Computational notebook: a minibinder against ribosomal protein uL13

The target is large ribosomal subunit protein uL13 from Nitrososphaerota.

Target sequence: MAHLIAEDVVVVDGSGHRLGRLASKVAKMLLSGRRVVVVNAERVLVTGTKEAILERYLKLIGRTWYSSIEEPQVWYPRRPERILWYTIARMLPRKKQKGREALSRLRVYSGVPEGLEKTSFTRFEDALHRSGISRSGRVVRTLTLAELSELLKGGGLQ

Starting binder sequence: DVEEFSEELKKIKTAEEFLEFAKAFIEYLREYAKSGKGKFSEDLYDLVDGVFDMYNEFLWEVPYDEELRDEIWDVSDDLEDVLKEYNEKLKQ

Backbone model:
Amino acid sequence: MAHLIAEDVVVVDGSGHRLGRLASKVAKMLLSGRRVVVVNAERVLVTGTKEAILERYLKLIGRTWYSSIEEPQVWYPRRPERILWYTIARMLPRKKQKGREALSRLRVYSGVPEGLEKTSFTRFEDALHRSGISRSGRVVRTLTLAELSELLKGGGLQ
Amino acid sequence: DVEEFSEELKKIKTAEEFLEFAKAFIEYLREYAKSGKGKFSEDLYDLVDGVFDMYNEFLWEVPYDEELRDEIWDVSDDLEDVLKEYNEKLKQ
Repeated sequence: MAHLIAEDVVVVDGSGHRLGRLASKVAKMLLSGRRVVVVNAERVLVTGTKEAILERYLKLIGRTWYSSIEEPQVWYPRRPERILWYTIARMLPRKKQKGREALSRLRVYSGVPEGLEKTSFTRFEDALHRSGISRSGRVVRTLTLAELSELLKGGGLQ
Repeated sequence: DVEEFSEELKKIKTAEEFLEFAKAFIEYLREYAKSGKGKFSEDLYDLVDGVFDMYNEFLWEVPYDEELRDEIWDVSDDLEDVLKEYNEKLKQ
């Protein structure tokens, strides 16, 4: 464990970050050659109501993993760390060697693995969720990836 | 069967063992897709998750063996392709 947190590894705290914004920041770091570990993936946030978020995510998965958002799937990403991993992967040129190498430099965890508890975590201020009120004045609801994962297991598509 | 693969996955210690396992597992999934059984059981779903977890672990740990790393990438691509092909068949 201690050897996995060498000085050239960036440890990013996913807590409180918006999924897409965080993924973009991490993708840029990977492309620059950095090794990145994301912790607390289950605490990454998606904005919207439960129904809206589920619909958007299933649409996104359907474009990548299946042809219909309403039909059963054999497998799709539904664990928080996997959802975040694939969100980052979609932002990389996976068909090129550069993108393959970038992805090999990424590791994503739910929670904080032993040995990283006292590490100085990186956060991206412009990727943090800052307000419970939208530009239109409505209360902005969020789900964590943990909550989205539970919806995918029990209520959406099995 | 799924129980046998699940037990075998737990015993894998090297990237070479993983590659041998993954190739066999992908062939099992191809036969499963031909059977027309529909949705994966929760145990099979969890097994696929475990295989992707192990793939990611070995990519992190296989730093400079270019041939072995390429084989791990190829297997990952094959697994994704099998899952997508099966999903397309369910659409029909």

Nothing here was measured in a laboratory: the structures and the effects on binding are all computed predictions.

1. E57Q + E80R. With both mutations in place, predicted binding stayed roughly level, and the starting design remained the current lead. In the lead, Glu57 on the binder's third helix formed a salt bridge with target Arg107; Gln57 made only slight contact there. Glu80 on the fourth helix packed on target Trp65, hydrogen-bonded to Tyr86 and paired with Arg94. Arg80 kept the Tyr86 bond but set a positive charge near the positive Arg94. Binder Lys84, Asn87 and Lys91 also lost contacts. These losses would suggest a penalty, so the contacts do not explain the level result.

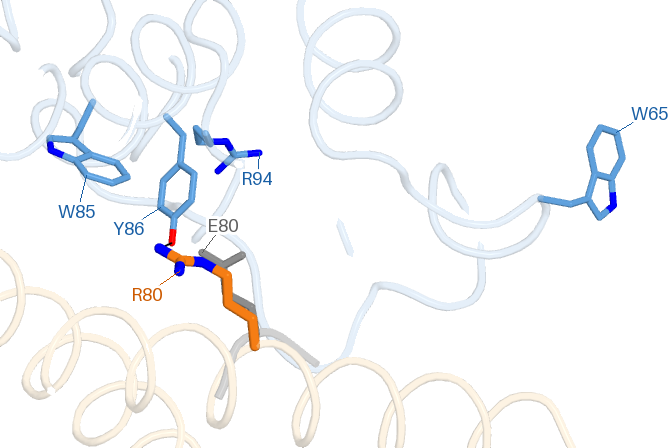
Close-up of E80R, with the old side chain gray, the new one orange, and target residues Trp65, Trp85, Tyr86 and Arg94 blue. Dashes in these pictures mark polar contacts in a single prediction; the text follows the consensus of the predictions, so the two can differ.

2. R69T + L83I. For this variant, the interface with the target was predicted to bind about as well as before, so the current lead was unchanged. Both residues sit on the binder's fourth helix. Arg69 had only glancing contact with target Gln97 and Glu101, and Thr69 had no more than that with Ser104. Leu83 packed on target Trp65 and Trp75, and Ile83 did the same. The likely reason for the small effect is that leucine and isoleucine are similar in size and equally greasy.

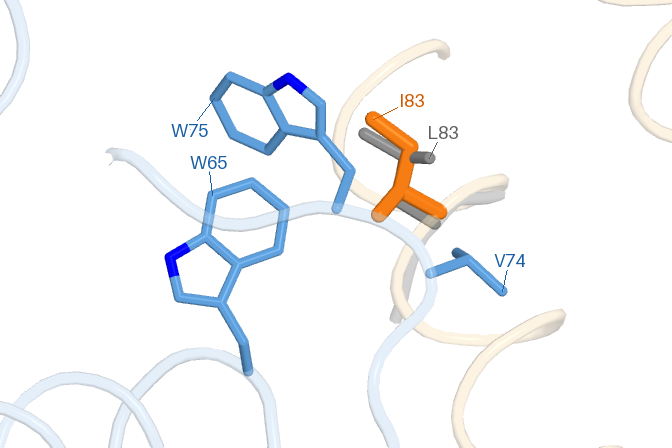
Close-up of L83I, with target residues Trp65, Val74 and Trp75.

3. L59R + K91H. Bearing these substitutions, the binder was predicted to bind the target more strongly, and the double variant became the current lead. Leu59, on the third helix, packed on target Ser104, and Arg59 still did. Lys91, near the end of the fourth helix, had packed on and hydrogen-bonded to Ser67. His91 kept the packing, added Arg63, and hydrogen-bonded to the backbone of Tyr66. Binder Trp73 also gained a hydrogen bond to Ser104. The wider reach of His91 may have helped, but the mutations came together and neither can be credited alone.

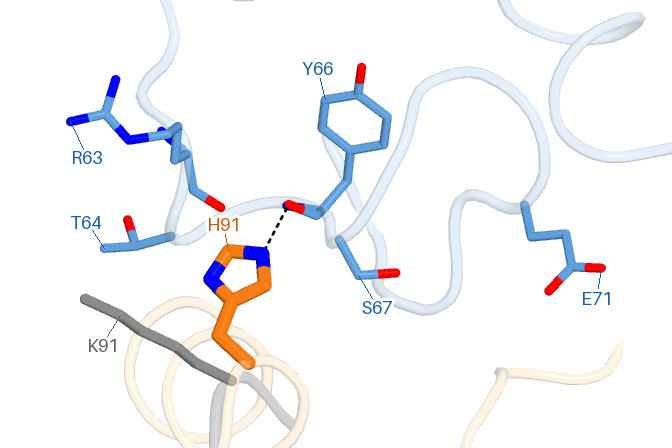
Close-up of K91H, with target residues Arg63, Thr64, Tyr66, Ser67 and Glu71.

4. L90K. Introduced into the current lead, this mutation gave a predicted affinity that was compromised, and it was not kept. Leu90, on the fourth helix, packed on target Gln73 and Val74. Lys90 lost Val74 and only grazed Glu71 and Gln73. Elsewhere, binder Asp53 lost its salt bridge with Arg82, and Trp73 lost its packing on Leu103 and its bond to Ser104. A charged side chain is probably a poor substitute for a greasy one beside Val74.

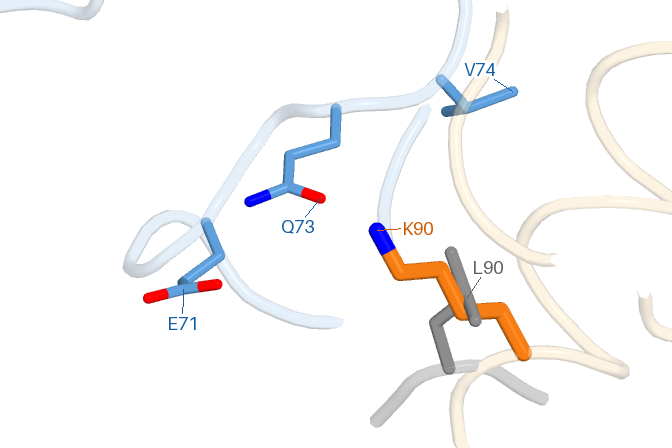
Close-up of L90K, with target residues Glu71, Gln73 and Val74.

5. D49Y + R59N. In our computational screen, this pair was predicted to weaken binding greatly, and the current lead stood. Asp49, on the third helix, hydrogen-bonded to target Trp75 and packed on Trp75 and Arg79; Arg59 packed on Ser104. The variant could not be placed on the target with confidence, so its new contacts cannot be read. Tyrosine is much bulkier than aspartate, which may have mattered at position 49, but the share owed to R59N is unknown.

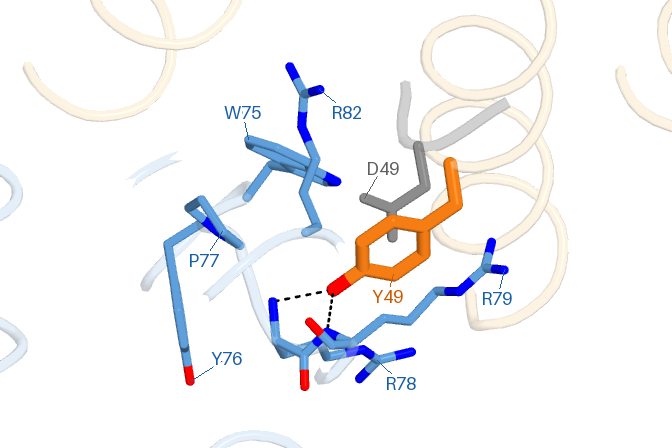
Close-up of D49Y, with target residues Trp75, Tyr76, Pro77, Arg78, Arg79 and Arg82.

6. V48I + D53E. With these two in place, predicted binding fell sharply, and the current lead was retained. Val48 packed on target Trp75, while Asp53, on the same third helix, made salt bridges with Arg79 and Arg82. Both changes look mild, since isoleucine is still greasy and glutamate still negative. Even so, the model found no dependable arrangement for the complex. The contacts do not explain why, nor which mutation was responsible.

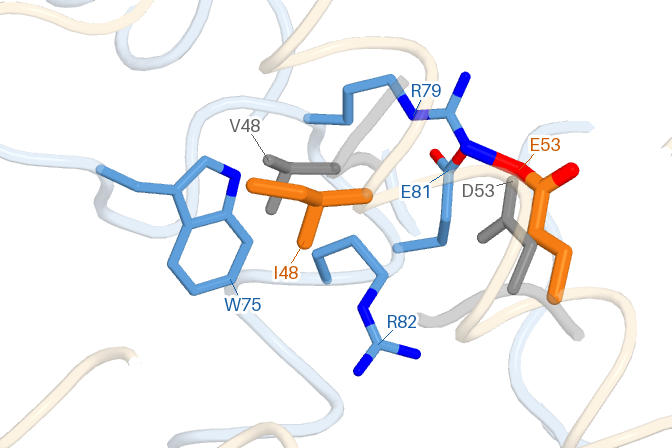
Close-up of V48I and D53E, with target residues Trp75, Arg79, Glu81 and Arg82.

7. W73G. For this variant, the interface with the target was predicted to bind far worse, and the current lead did not change. Trp73, on the fourth helix, packed on target Arg100 and Leu103 and hydrogen-bonded to Ser104. Glycine has no side chain with which to replace any of this, which probably accounts for the drop. No trustworthy bound structure emerged for comparison.

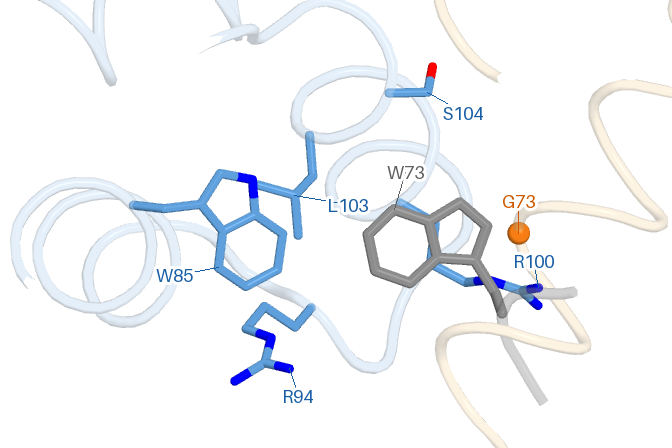
Close-up of W73G, with target residues Trp85, Arg94, Arg100, Leu103 and Ser104.

8. D53V + R69Y. Bearing this pair, the binder was predicted to bind the target far less strongly, and the current lead held. Asp53 paired with target Arg79 and Arg82, whereas Arg69 had only light contact with Gln97, Glu101 and Ser104. The pose was again too uncertain to interpret. Valine removes the negative charge facing two arginines, a plausible cost. It cannot be the whole story at position 53, because the pair containing D53E kept the charge and also did badly, and R69Y may have contributed here.

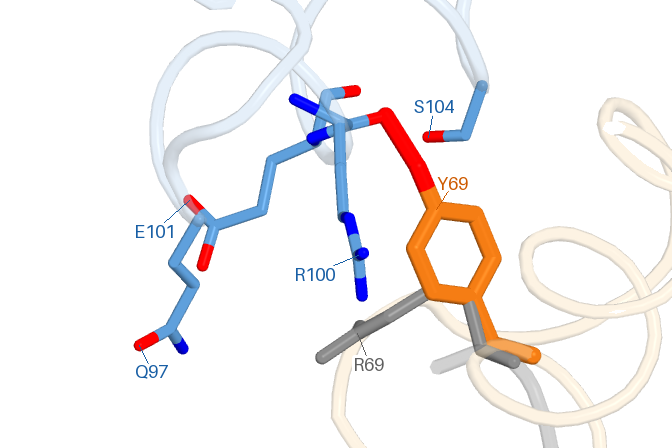
Close-up of R69Y, with target residues Gln97, Arg100, Glu101 and Ser104.

9. Y45E. Introduced into the current lead, this mutation gave a predicted affinity that was severely compromised, and it was dropped. Tyr45, on the third helix, packed on target Trp75, Tyr76 and Arg78, and its side chain hydrogen-bonded to the backbone of Tyr76. With glutamate, the predicted complex was not reliable enough to show what replaced those contacts. Loss of the aromatic ring is the likely reason; a negative charge that could attract Arg78 did not make up for it.

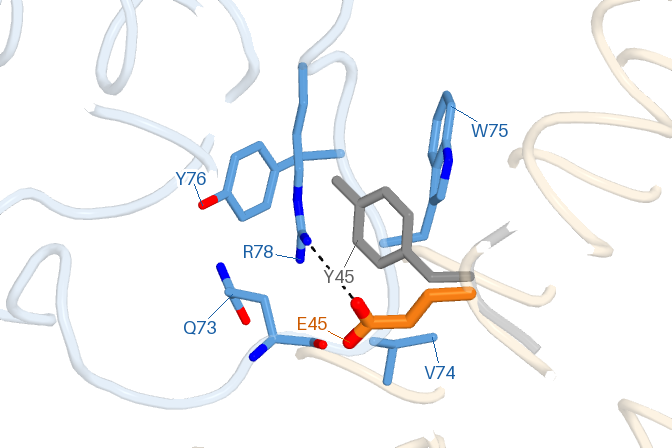
Close-up of Y45E, with target residues Gln73, Val74, Trp75, Tyr76 and Arg78.

10. E61I + E80D. In our computational screen, this pair was predicted to weaken binding, leaving the current lead in place. Glu61, on the third helix, made slight contact with target Arg107, and so did Ile61. Asp80 kept every contact of Glu80: packing and a hydrogen bond at Tyr86, and a salt bridge with Arg94. Binder Tyr45 gained a hydrogen bond to the backbone of Val74, but Trp73 lost its bond to Ser104 and Tyr86 its packing on Val74. Losing a negative charge near Arg107 may have hurt, though the two mutations were not separated.

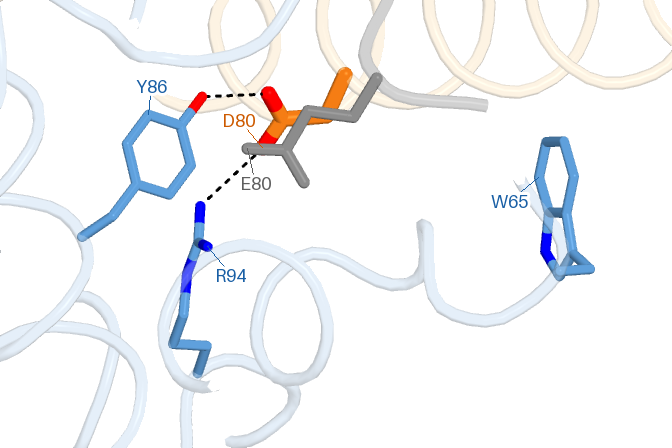
Close-up of E80D, with target residues Trp65, Tyr86 and Arg94.

11. R59K. With this mutation in place, predicted binding stayed about level, and the current lead was kept. Arg59 packed on target Ser104, while Lys59 made only light contact with it. Binder Leu90 also lost its packing on Gln73. Both side chains are long and positively charged, which probably explains the small difference.

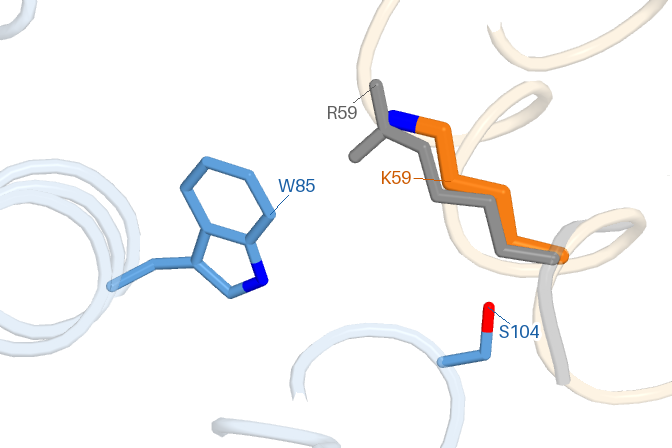
Close-up of R59K, with target residues Trp85 and Ser104.

12. Y45A. For this variant, the interface with the target was predicted to bind far worse, and the current lead remained. Alanine took the place of the tyrosine that packed on target Trp75, Tyr76 and Arg78 and bonded to the backbone of Tyr76. No confident structure was available afterwards. As with Y45E, the missing aromatic ring is the likely cause.

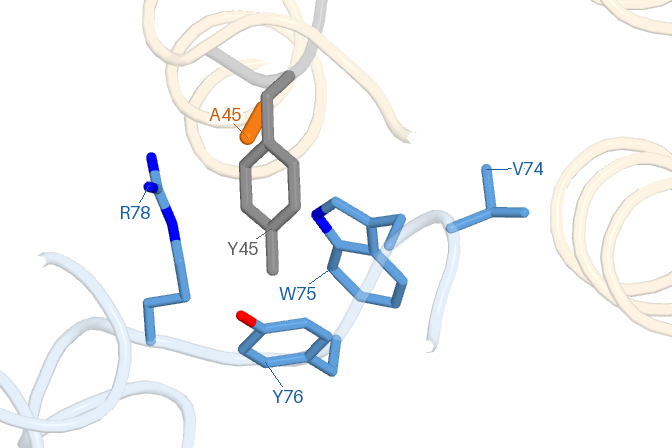
Close-up of Y45A, with target residues Val74, Trp75, Tyr76 and Arg78.

13. D49E + L83I. Bearing both substitutions, the binder was predicted to bind the target less strongly, so the current lead stayed. Glu49 kept the hydrogen bond to and packing on target Trp75, and gained salt bridges with Arg79 and Arg82 plus a hydrogen bond from its own backbone to Arg82. Ile83 packed on Trp75 as Leu83 had. The added contacts do not explain the loss. Glutamate's greater length may be unwelcome at position 49, but the pair leaves this open.

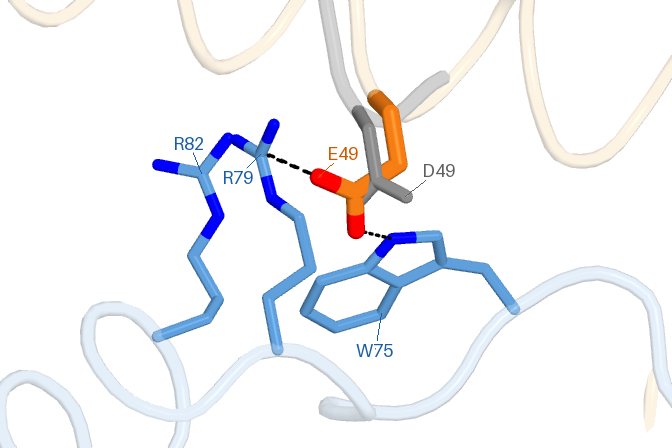
Close-up of D49E, with target residues Trp75, Arg79 and Arg82.

14. G50D + P63L. Introduced into the current lead, this pair gave a predicted affinity that was improved, and it became the new lead. Neither Gly50, on the third helix, nor Pro63, in the loop after it, had touched the target steadily. Asp50 formed a salt bridge with target Arg79, and Leu63 packed on Glu101, Ser104 and Arg105. Binder Asp46 also paired with Arg79, although Asp53 now lay near the like-charged Glu81. New contacts at both sites probably helped, in unknown proportion.

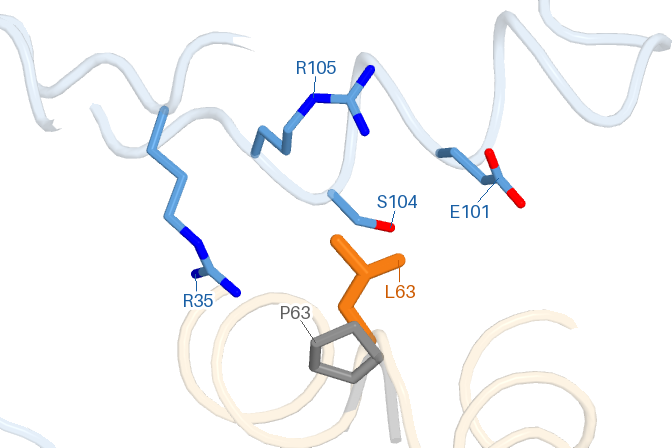
Close-up of P63L, with target residues Arg35, Glu101, Ser104 and Arg105.

15. N56S. In our computational screen, this mutation was predicted to strengthen binding greatly, and it became the new lead. Asn56, on the third helix, packed on target Trp85; Ser56 only brushed Arg82, Trp85, Leu106 and Arg107. Binder Glu57 lost its salt bridge with Arg107, while Asp77 gained one with Arg94 and the side chain of Asn87 a hydrogen bond to the backbone of Trp75. The smaller serine may have let neighboring residues settle better, but the contacts do not account for so large a gain.

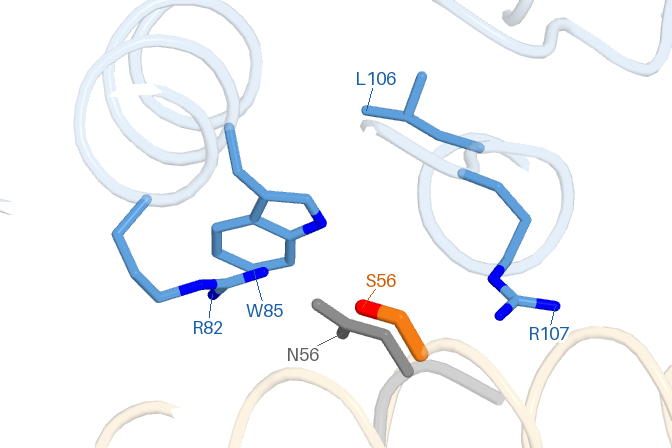
Close-up of N56S, with target residues Arg82, Trp85, Leu106 and Arg107.

The N56S variant was the overall best. It carries L59R, K91H, G50D, P63L and N56S, and its predicted binding was far better than that of the starting design.

Final binder sequence: DVEEFSEELKKIKTAEEFLEFAKAFIEYLREYAKSGKGKFSEDLYDLVDDVFDMYSEFRWEVLYDEELRDEIWDVSDDLEDVLKEYNEKLHQ

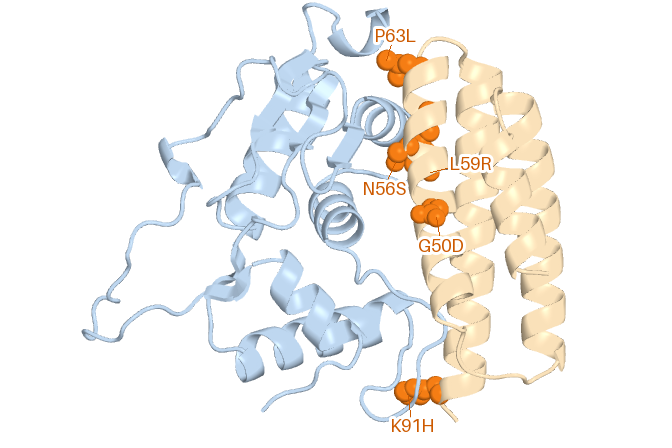
The whole final complex, with the target pale blue, the binder pale orange, and the side chains that differ from the start shown as orange spheres.

What this target wants from a binder. The predictions favor aromatic side chains at two binder positions above all: Tyr45, against target Trp75 and Arg78, and Trp73, against Trp85, Arg100 and Leu103. Alanine and glutamate both failed at 45, as did glycine at 73. Greasy residues suit the patch around Trp65, Val74 and Trp75. Leucine is preferred over lysine at 90, while leucine and isoleucine look interchangeable at 83. Trp60, never varied, packs across Arg35, Val37 and Arg107.

The target's arginines favor acidic partners, with Asp49, Asp50 and Asp53 near Arg79 and Asp77 near Arg94 and Arg100. Aspartate is the safest choice at 49 and 53, since every pair that altered either one was predicted to do worse, though neither site was tested alone. Charge matters less clearly at 57 and 80, where E57Q + E80R cost little. A long, positive residue serves at 59, and serine is strongly favored over asparagine at 56. His91 and Leu63 came with partners, so their own value is unproven.

The predictions advise against removing the aromatic rings at 45 and 73, placing a charge at 90, or assuming that an extra salt bridge will improve binding.